Researcher: The target is a polymerase beta nucleotidyltransferase domain-containing protein from Runella, possibly a single domain of it: MQSLTTIIQYLENSLFFQTYNLEKIGIFGSVAREEDANDLDLLIDGDPSDFKKWIQFKEKIEADLAIKVDIMFEKYADPIILYRAKKDLIYATRH

The starting binder is a nanobody: DVQLQASGGGSVQAGGSLRLSCVASQNISNAPLLGWYRQVPGSQRERVALIYRDQIRYAGSVEGRFTISRDNAKNSIYLQMNNLKPEDSAVYYCRAVWTNDYWGQGTQVTVSS

Predicted complex (target, then binder):
């Protein structure tokens, strides 16, 4: 299982911010808590209707890190689920 | 090579306070991740507190009672532990991550009822 620090470094050293027009990528859930995790949970400020963009984004990370990626889109998320996610949330940010 | 020296542990009655210190052998201002972890014998090491750049997170079991901080001028990381409980008894390890992952040697905290 990739560590939180490895995942943050991967995201911040990649061209994801430029390629996918992101200022930050939120990590939440078990990975952000540094607990045993089956999935990498990401919080994105983006439009889910751009299906090809986000499939490419997800699949690239899954291939590079060998972990299943789940994406939550901040503007479209259930408010209760979003509130819970934000308690653990750690942002990788664009340099 | 980076060395981290943890100190400040000891024995205290429940409800008491302790302050742990961790001194790094090099400048910590550029370390993206600093943390405190704890371990009881027979269990996995668990995270207690984390500083990632300007973001701070706590384990739910210690939130509101523990405060992590840093003093870049002293190359030091601190954990202020208030309202201590017997379940907080553990060896506490500091951590600093640059390219490599570095751990302190640990300091024992024992909280008696």

Numbering runs sequentially along each chain, with no antibody scheme. How does the binder sit?

Modeller: Every structure and outcome here is computed, and none is measured. The binder's framework gathers around target Glu34: Tyr37 hydrogen-bonds to it, while Arg47 and Arg95 form salt bridges. In CDR2, binder Tyr52 lies against target Ile8 and Ile90 and hydrogen-bonds to target Glu12, which also pairs with binder Arg53. Binder Gln55 and Arg57 bond to the target backbone at Tyr91 and Leu89. Along a target helix, Thr5 meets binder Leu33 and Val97, and Gln9 bonds to the backbone of binder Trp98.

Researcher: Each round builds on the best so far, the working design. Is binding lower or higher after Leu50→Pro?

Modeller: Much lower, as predicted. Leu50, in CDR2, only grazes target Leu4, Glu34 and Ile90, yet with proline no reliable pose emerges. Proline lacks a backbone NH and may distort the binder's strand.

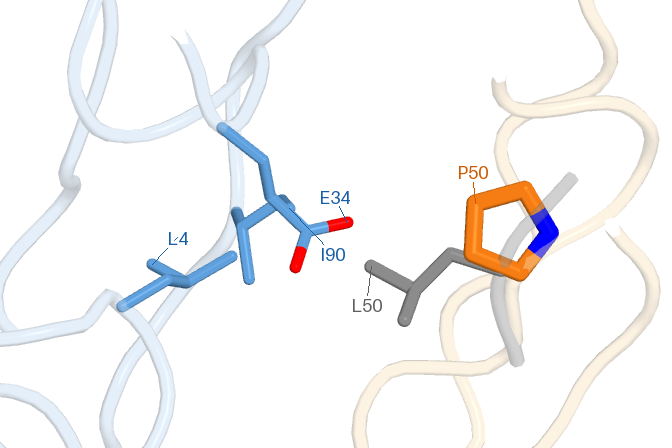
Leu50→Pro, with the old side chain gray, the new one orange, and target Leu4, Glu34 and Ile90 blue. Here and below, any dashes link polar atoms that lie close in one sampled model; the text counts only contacts that most of the models share.

Researcher: Does Leu50→Val improve binding, or is it a liability?

Modeller: It's a serious predicted liability. Leucine's light contacts give way to an uncertain placement. Valine is also hydrophobic, but it is shorter and branches nearer the backbone, so reach or shape may matter here.

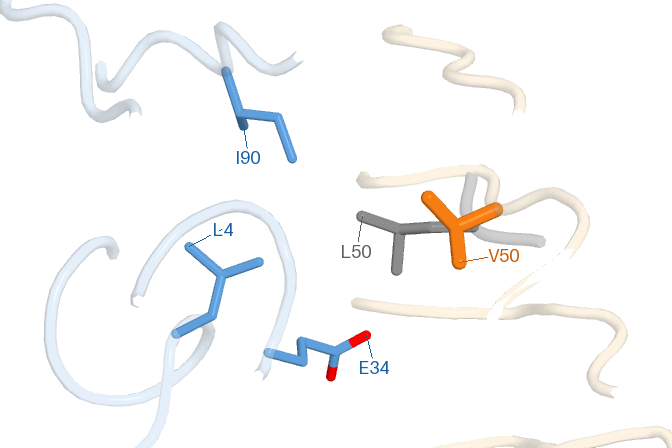
Leu50→Val beside target Leu4, Glu34 and Ile90.

Researcher: Rate Tyr52→Trp: helps, hurts, or neutral?

Modeller: It hurts modelled binding badly, leaving no dependable pose. Tyrosine puts a ring against target Ile8 and Ile90 and a hydroxyl by Glu12. The bulkier indole probably cannot match that geometry.

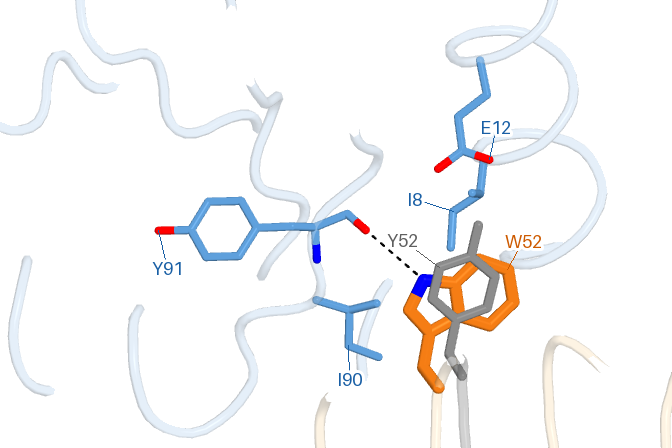
Tyr52→Trp with target Ile8, Glu12, Ile90 and Tyr91.

Researcher: Claim: the Tyr52→Asp variant and the working design bind about equally. True or false?

Modeller: False; it is predicted to bind far worse. Its contacts are uncertain, but aspartate removes the ring that covers the target isoleucines and would bring negative charge toward target Glu12.

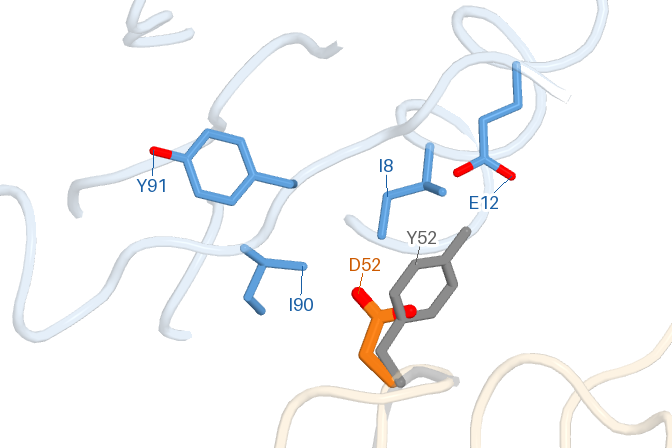
Tyr52→Asp laid onto the earlier design's pose, near target Ile8, Glu12 and Ile90.

Researcher: Is binding lower or higher after Tyr52→Arg?

Modeller: Far lower in the prediction, with no settled placement. Arginine could in principle pair with target Glu12, but a flexible, charged chain seems a poor substitute for a ring against target Ile8 and Ile90.

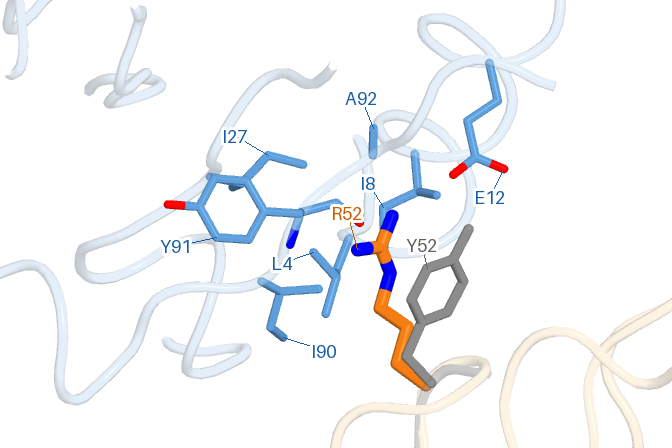
Tyr52→Arg laid onto the earlier design's pose, among target residues including Ile8, Glu12 and Ile90.

Researcher: Is Tyr52→Thr an improvement or a liability?

Modeller: A predicted liability, though milder than the preceding substitutions. Threonine has a hydroxyl but is probably too short to span the distance from the backbone to target Glu12. Its pose is unreliable, so the smaller penalty goes unexplained.

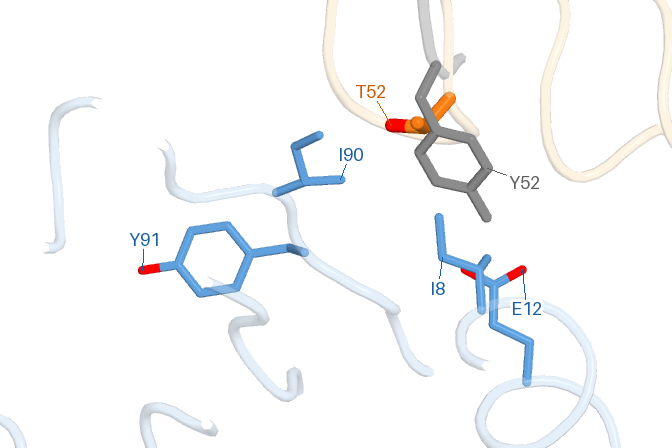
Tyr52→Thr with target Ile8, Glu12, Ile90 and Tyr91.

Researcher: Does Tyr52→Ile help, hurt, or make no difference?

Modeller: It hurts computed binding greatly, and the complex becomes uncertain. Isoleucine cannot hydrogen-bond to target Glu12 through its side chain, and hydrophobicity alone apparently fails to replace the flat ring against the target isoleucines.

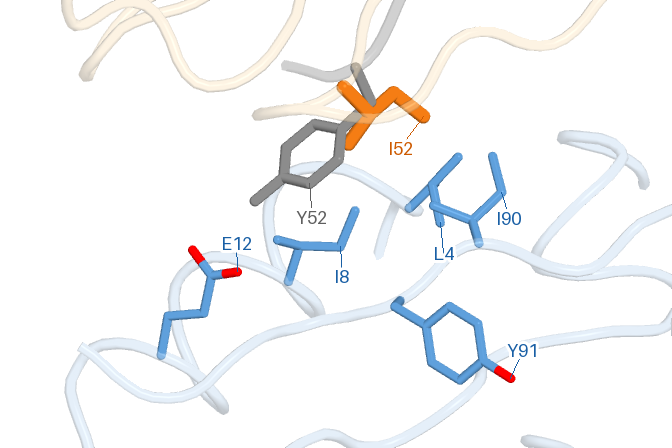
Tyr52→Ile near target Leu4, Ile8, Glu12 and Ile90.

Researcher: True or false: Leu50→His leaves binding about the same?

Modeller: False; the variant is predicted to bind better and becomes the working design. Where leucine only brushes the target, histidine rests against target Glu34 and hydrogen-bonds to it. A compact polar ring plausibly suits that carboxylate.

Other contacts shift too. Binder Arg47 loses its salt bridge to target Glu34 and moves its backbone bond from target Ala32 to Arg33. Binder Arg57 gains contact with target Asp88, while binder Trp98 loses its bond to target Gln9.

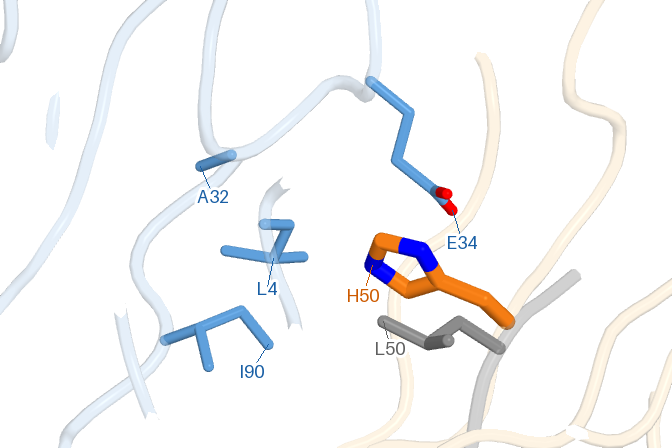
Leu50→His with target Leu4, Ala32, Glu34 and Ile90.

Researcher: Is binding lower or higher after Ser29→Pro?

Modeller: Higher, by prediction, so Pro29 joins His50 in the working design. Neither residue at this CDR1 position keeps steady contact with the target, so contacts don't explain the gain. Proline might stiffen the loop in a useful shape.

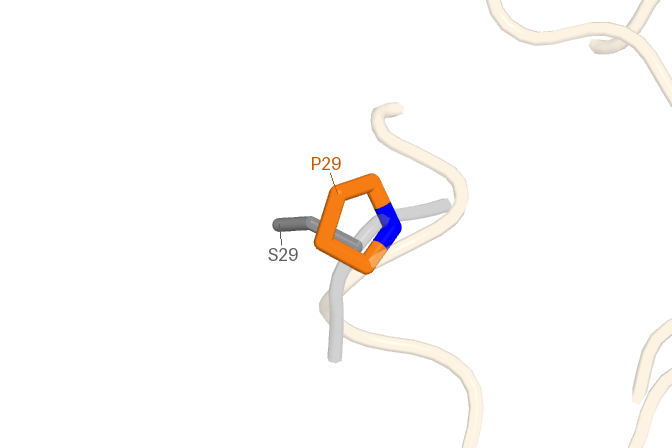
Ser29→Pro, with no target residue close enough to be drawn.

Researcher: Does Tyr52→Pro improve binding, or is it a liability?

Modeller: It's a major liability in the model, with no trustworthy pose. Proline offers neither the aromatic surface for target Ile8 and Ile90 nor the hydroxyl for Glu12, and it may also bend CDR2.

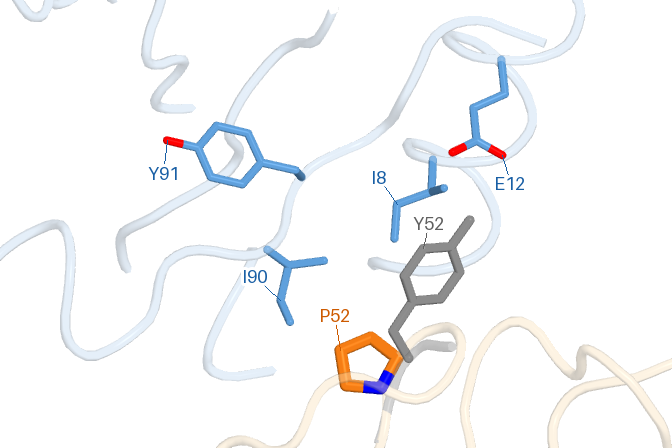
Tyr52→Pro laid onto the earlier design's pose, near target Ile8, Glu12 and Ile90.

Researcher: Rate His50→Arg: helps, hurts, or neutral?

Modeller: It hurts predicted binding severely. Histidine's bond and close fit to target Glu34 give way to an unresolved arrangement. Positive charge alone seems insufficient, and a long arginine may crowd a site already served by binder Arg47 and Arg95.

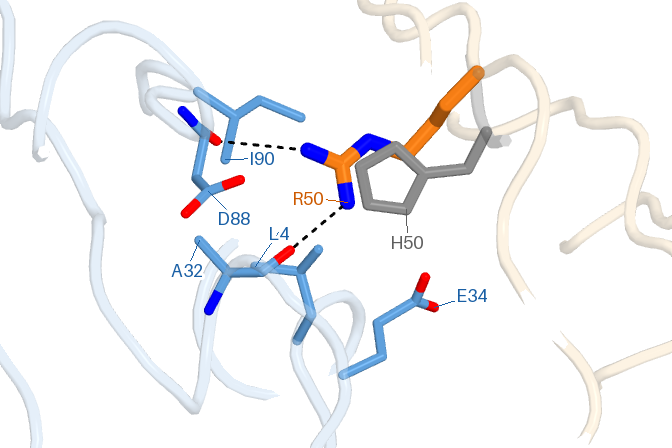
His50→Arg with target Leu4, Ala32, Glu34, Asp88 and Ile90.

Researcher: Claim: the binder with Arg95→His and the working design bind about equally. True or false?

Modeller: False; the variant is expected to bind far worse and cannot be placed reliably. Arg95, in CDR3, forms a salt bridge with target Glu34. Histidine is shorter and mostly uncharged, so it probably cannot sustain that pairing.

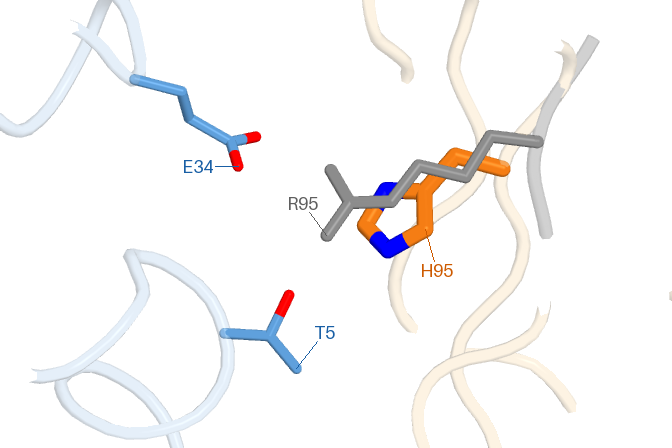
Binder Arg95→His beside target Thr5 and Glu34.

Researcher: Does Arg53→Asn lower or raise binding?

Modeller: It lowers predicted binding sharply. Neutral asparagine cannot reproduce arginine's salt bridge to target Glu12. Without a credible pose, though, that loss cannot be separated from an effect on CDR2's shape.

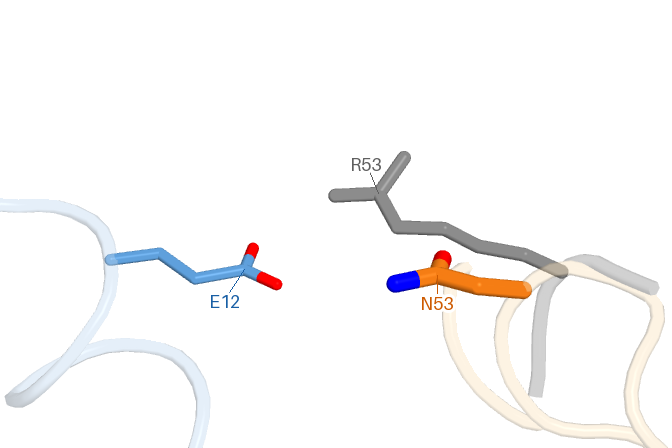
Arg53→Asn laid onto the earlier design's pose, with target Glu12.

Researcher: Is Leu33→Phe an improvement or a liability?

Modeller: A large predicted liability. Leu33, in CDR1, rests against target Thr5, whereas the variant has no clear placement. The larger, rigid ring may not fit beside the target helix.

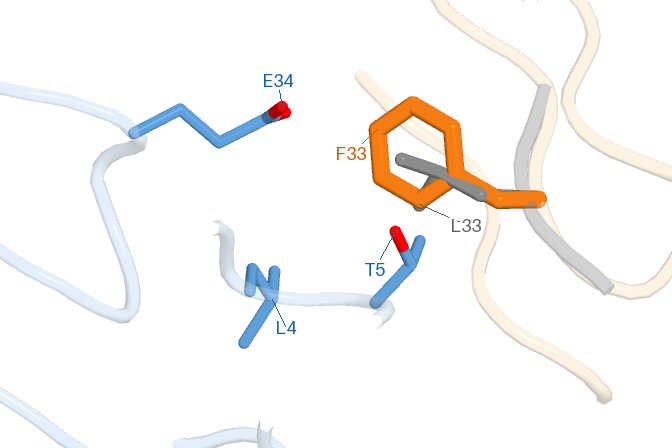
Leu33→Phe laid onto the earlier design's pose, near target Leu4, Thr5 and Glu34.

Researcher: How does Gln55→Tyr rate: helpful, harmful, or neutral?

Modeller: Very harmful to modelled binding, with the pose left in doubt. Glutamine lies along target Ile90 and Tyr91 and hydrogen-bonds to the latter's backbone. A slim amide suits a strand's edge, and tyrosine probably puts its polar group too far out.

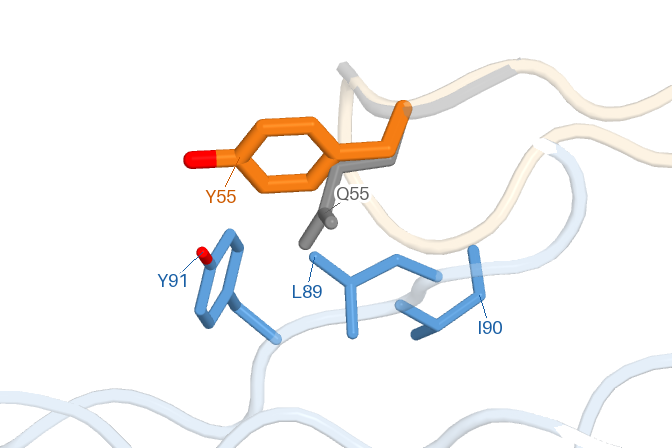
Gln55→Tyr laid onto the earlier design's pose, with target Leu89, Ile90 and Tyr91.

Researcher: True or false: the Tyr52→Phe variant binds about as well as the working design?

Modeller: False; it is predicted to bind worse. The ring still sits against target Ile8 and Ile90, but the bond to Glu12 is gone. Binder Gln55 also loses its packing against target Tyr91, as does binder Val97 against target Thr5. Since only the hydroxyl is removed, this round suggests that the ring maintains the pose and the hydroxyl adds to the grip.

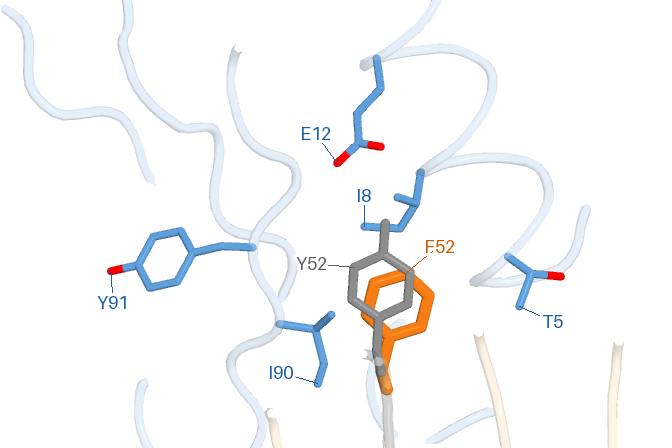
Tyr52→Phe with target Thr5, Ile8, Glu12, Ile90 and Tyr91.

Researcher: Is binding lower or higher after Val97→Glu?

Modeller: Higher in the prediction, and the working design takes up Glu97. Valine at this CDR3 position simply touches target Thr5. Glutamate keeps that contact and adds a hydrogen bond, which probably suits the polar threonine better, even though binder Leu33 loses its own contact with it.

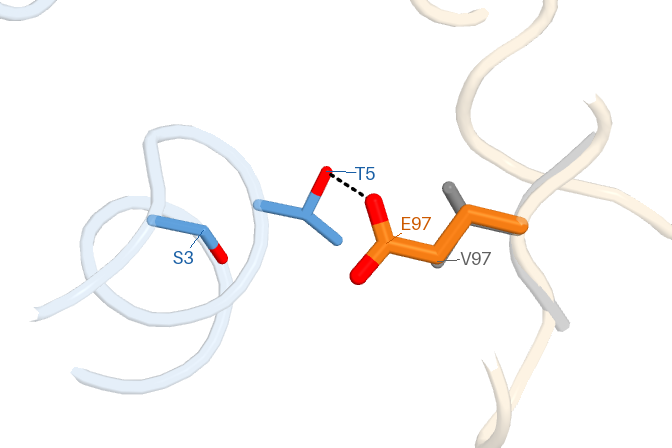
Val97→Glu beside target Ser3 and Thr5.

Researcher: Does Pro32→Phe improve binding, or is it a liability?

Modeller: It improves predicted binding and is kept. Proline at this CDR1 position only skims target Gln9, and phenylalanine has no lasting target contact, so the effect may be indirect. Neighbouring binder Leu33 regains target Thr5 and also reaches Leu4. The gain comes despite binder Arg53 losing its salt bridge to target Glu12, and binder Glu97 now lying near the like charge of target Glu34.

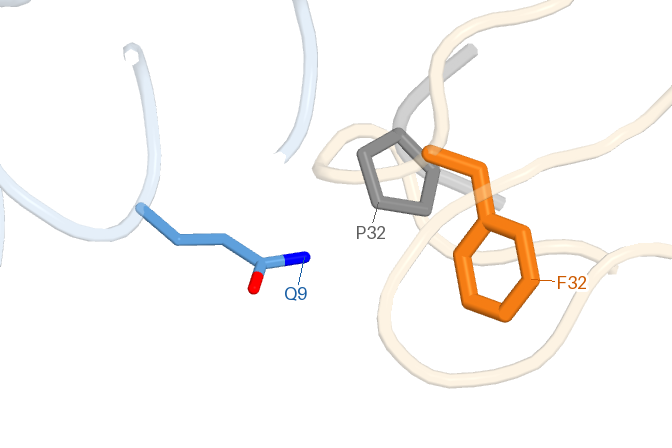
Pro32→Phe with target Gln9.

Researcher: Which design is best overall?

Modeller: The one combining Leu50→His, Ser29→Pro, Val97→Glu and Pro32→Phe. It is predicted to bind far better than the start, with a confidently modelled interface in which binder Trp98 lies against target Ile8 and Gln9 and again has its backbone bond to Gln9.

Its sequence is: DVQLQASGGGSVQAGGSLRLSCVASQNIPNAFLLGWYRQVPGSQRERVAHIYRDQIRYAGSVEGRFTISRDNAKNSIYLQMNNLKPEDSAVYYCRAEWTNDYWGQGTQVTVSS

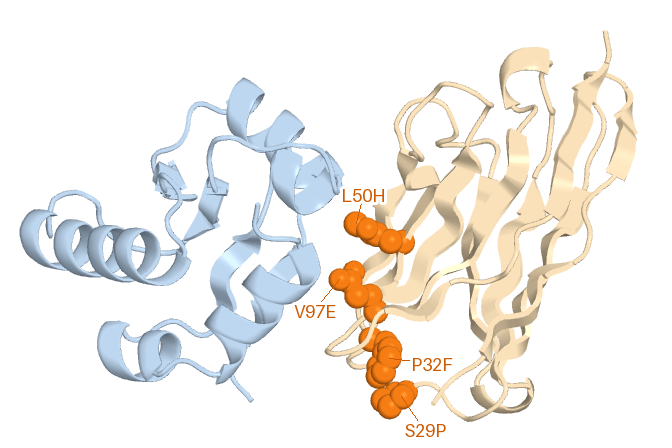
The whole final complex, with the target pale blue, the binder pale orange, and side chains that differ from the start as orange spheres.

Researcher: What does this target want from a binder?

Modeller: The predictions favor surrounding target Glu34 with partners of the right reach: hydrogen bonds from binder Tyr37 and His50, a salt bridge from Arg95, and Arg47 alongside. They favor tyrosine at binder position 52 over every replacement tried, apparently because it serves both the target's Ile8 and Ile90 patch and its Glu12. Binder Gln55 and Arg57 supply bonds to the target backbone on either side of Ile90.

Near target Thr5, they favor leucine at binder position 33 and a hydrogen-bonding glutamate at 97. Binder Pro29 and Phe32 are preferred without steady target contact, perhaps through loop shape. Arginine is preferred to asparagine at binder position 53, although its salt bridge is absent from the best design.

On the binder, the predictions advise against extra bulk from phenylalanine at 33 or tyrosine at 55, the shorter histidine at 95, and proline, valine or arginine at 50. An opposite charge near a target glutamate seems useful only when the side chain's length and shape also fit.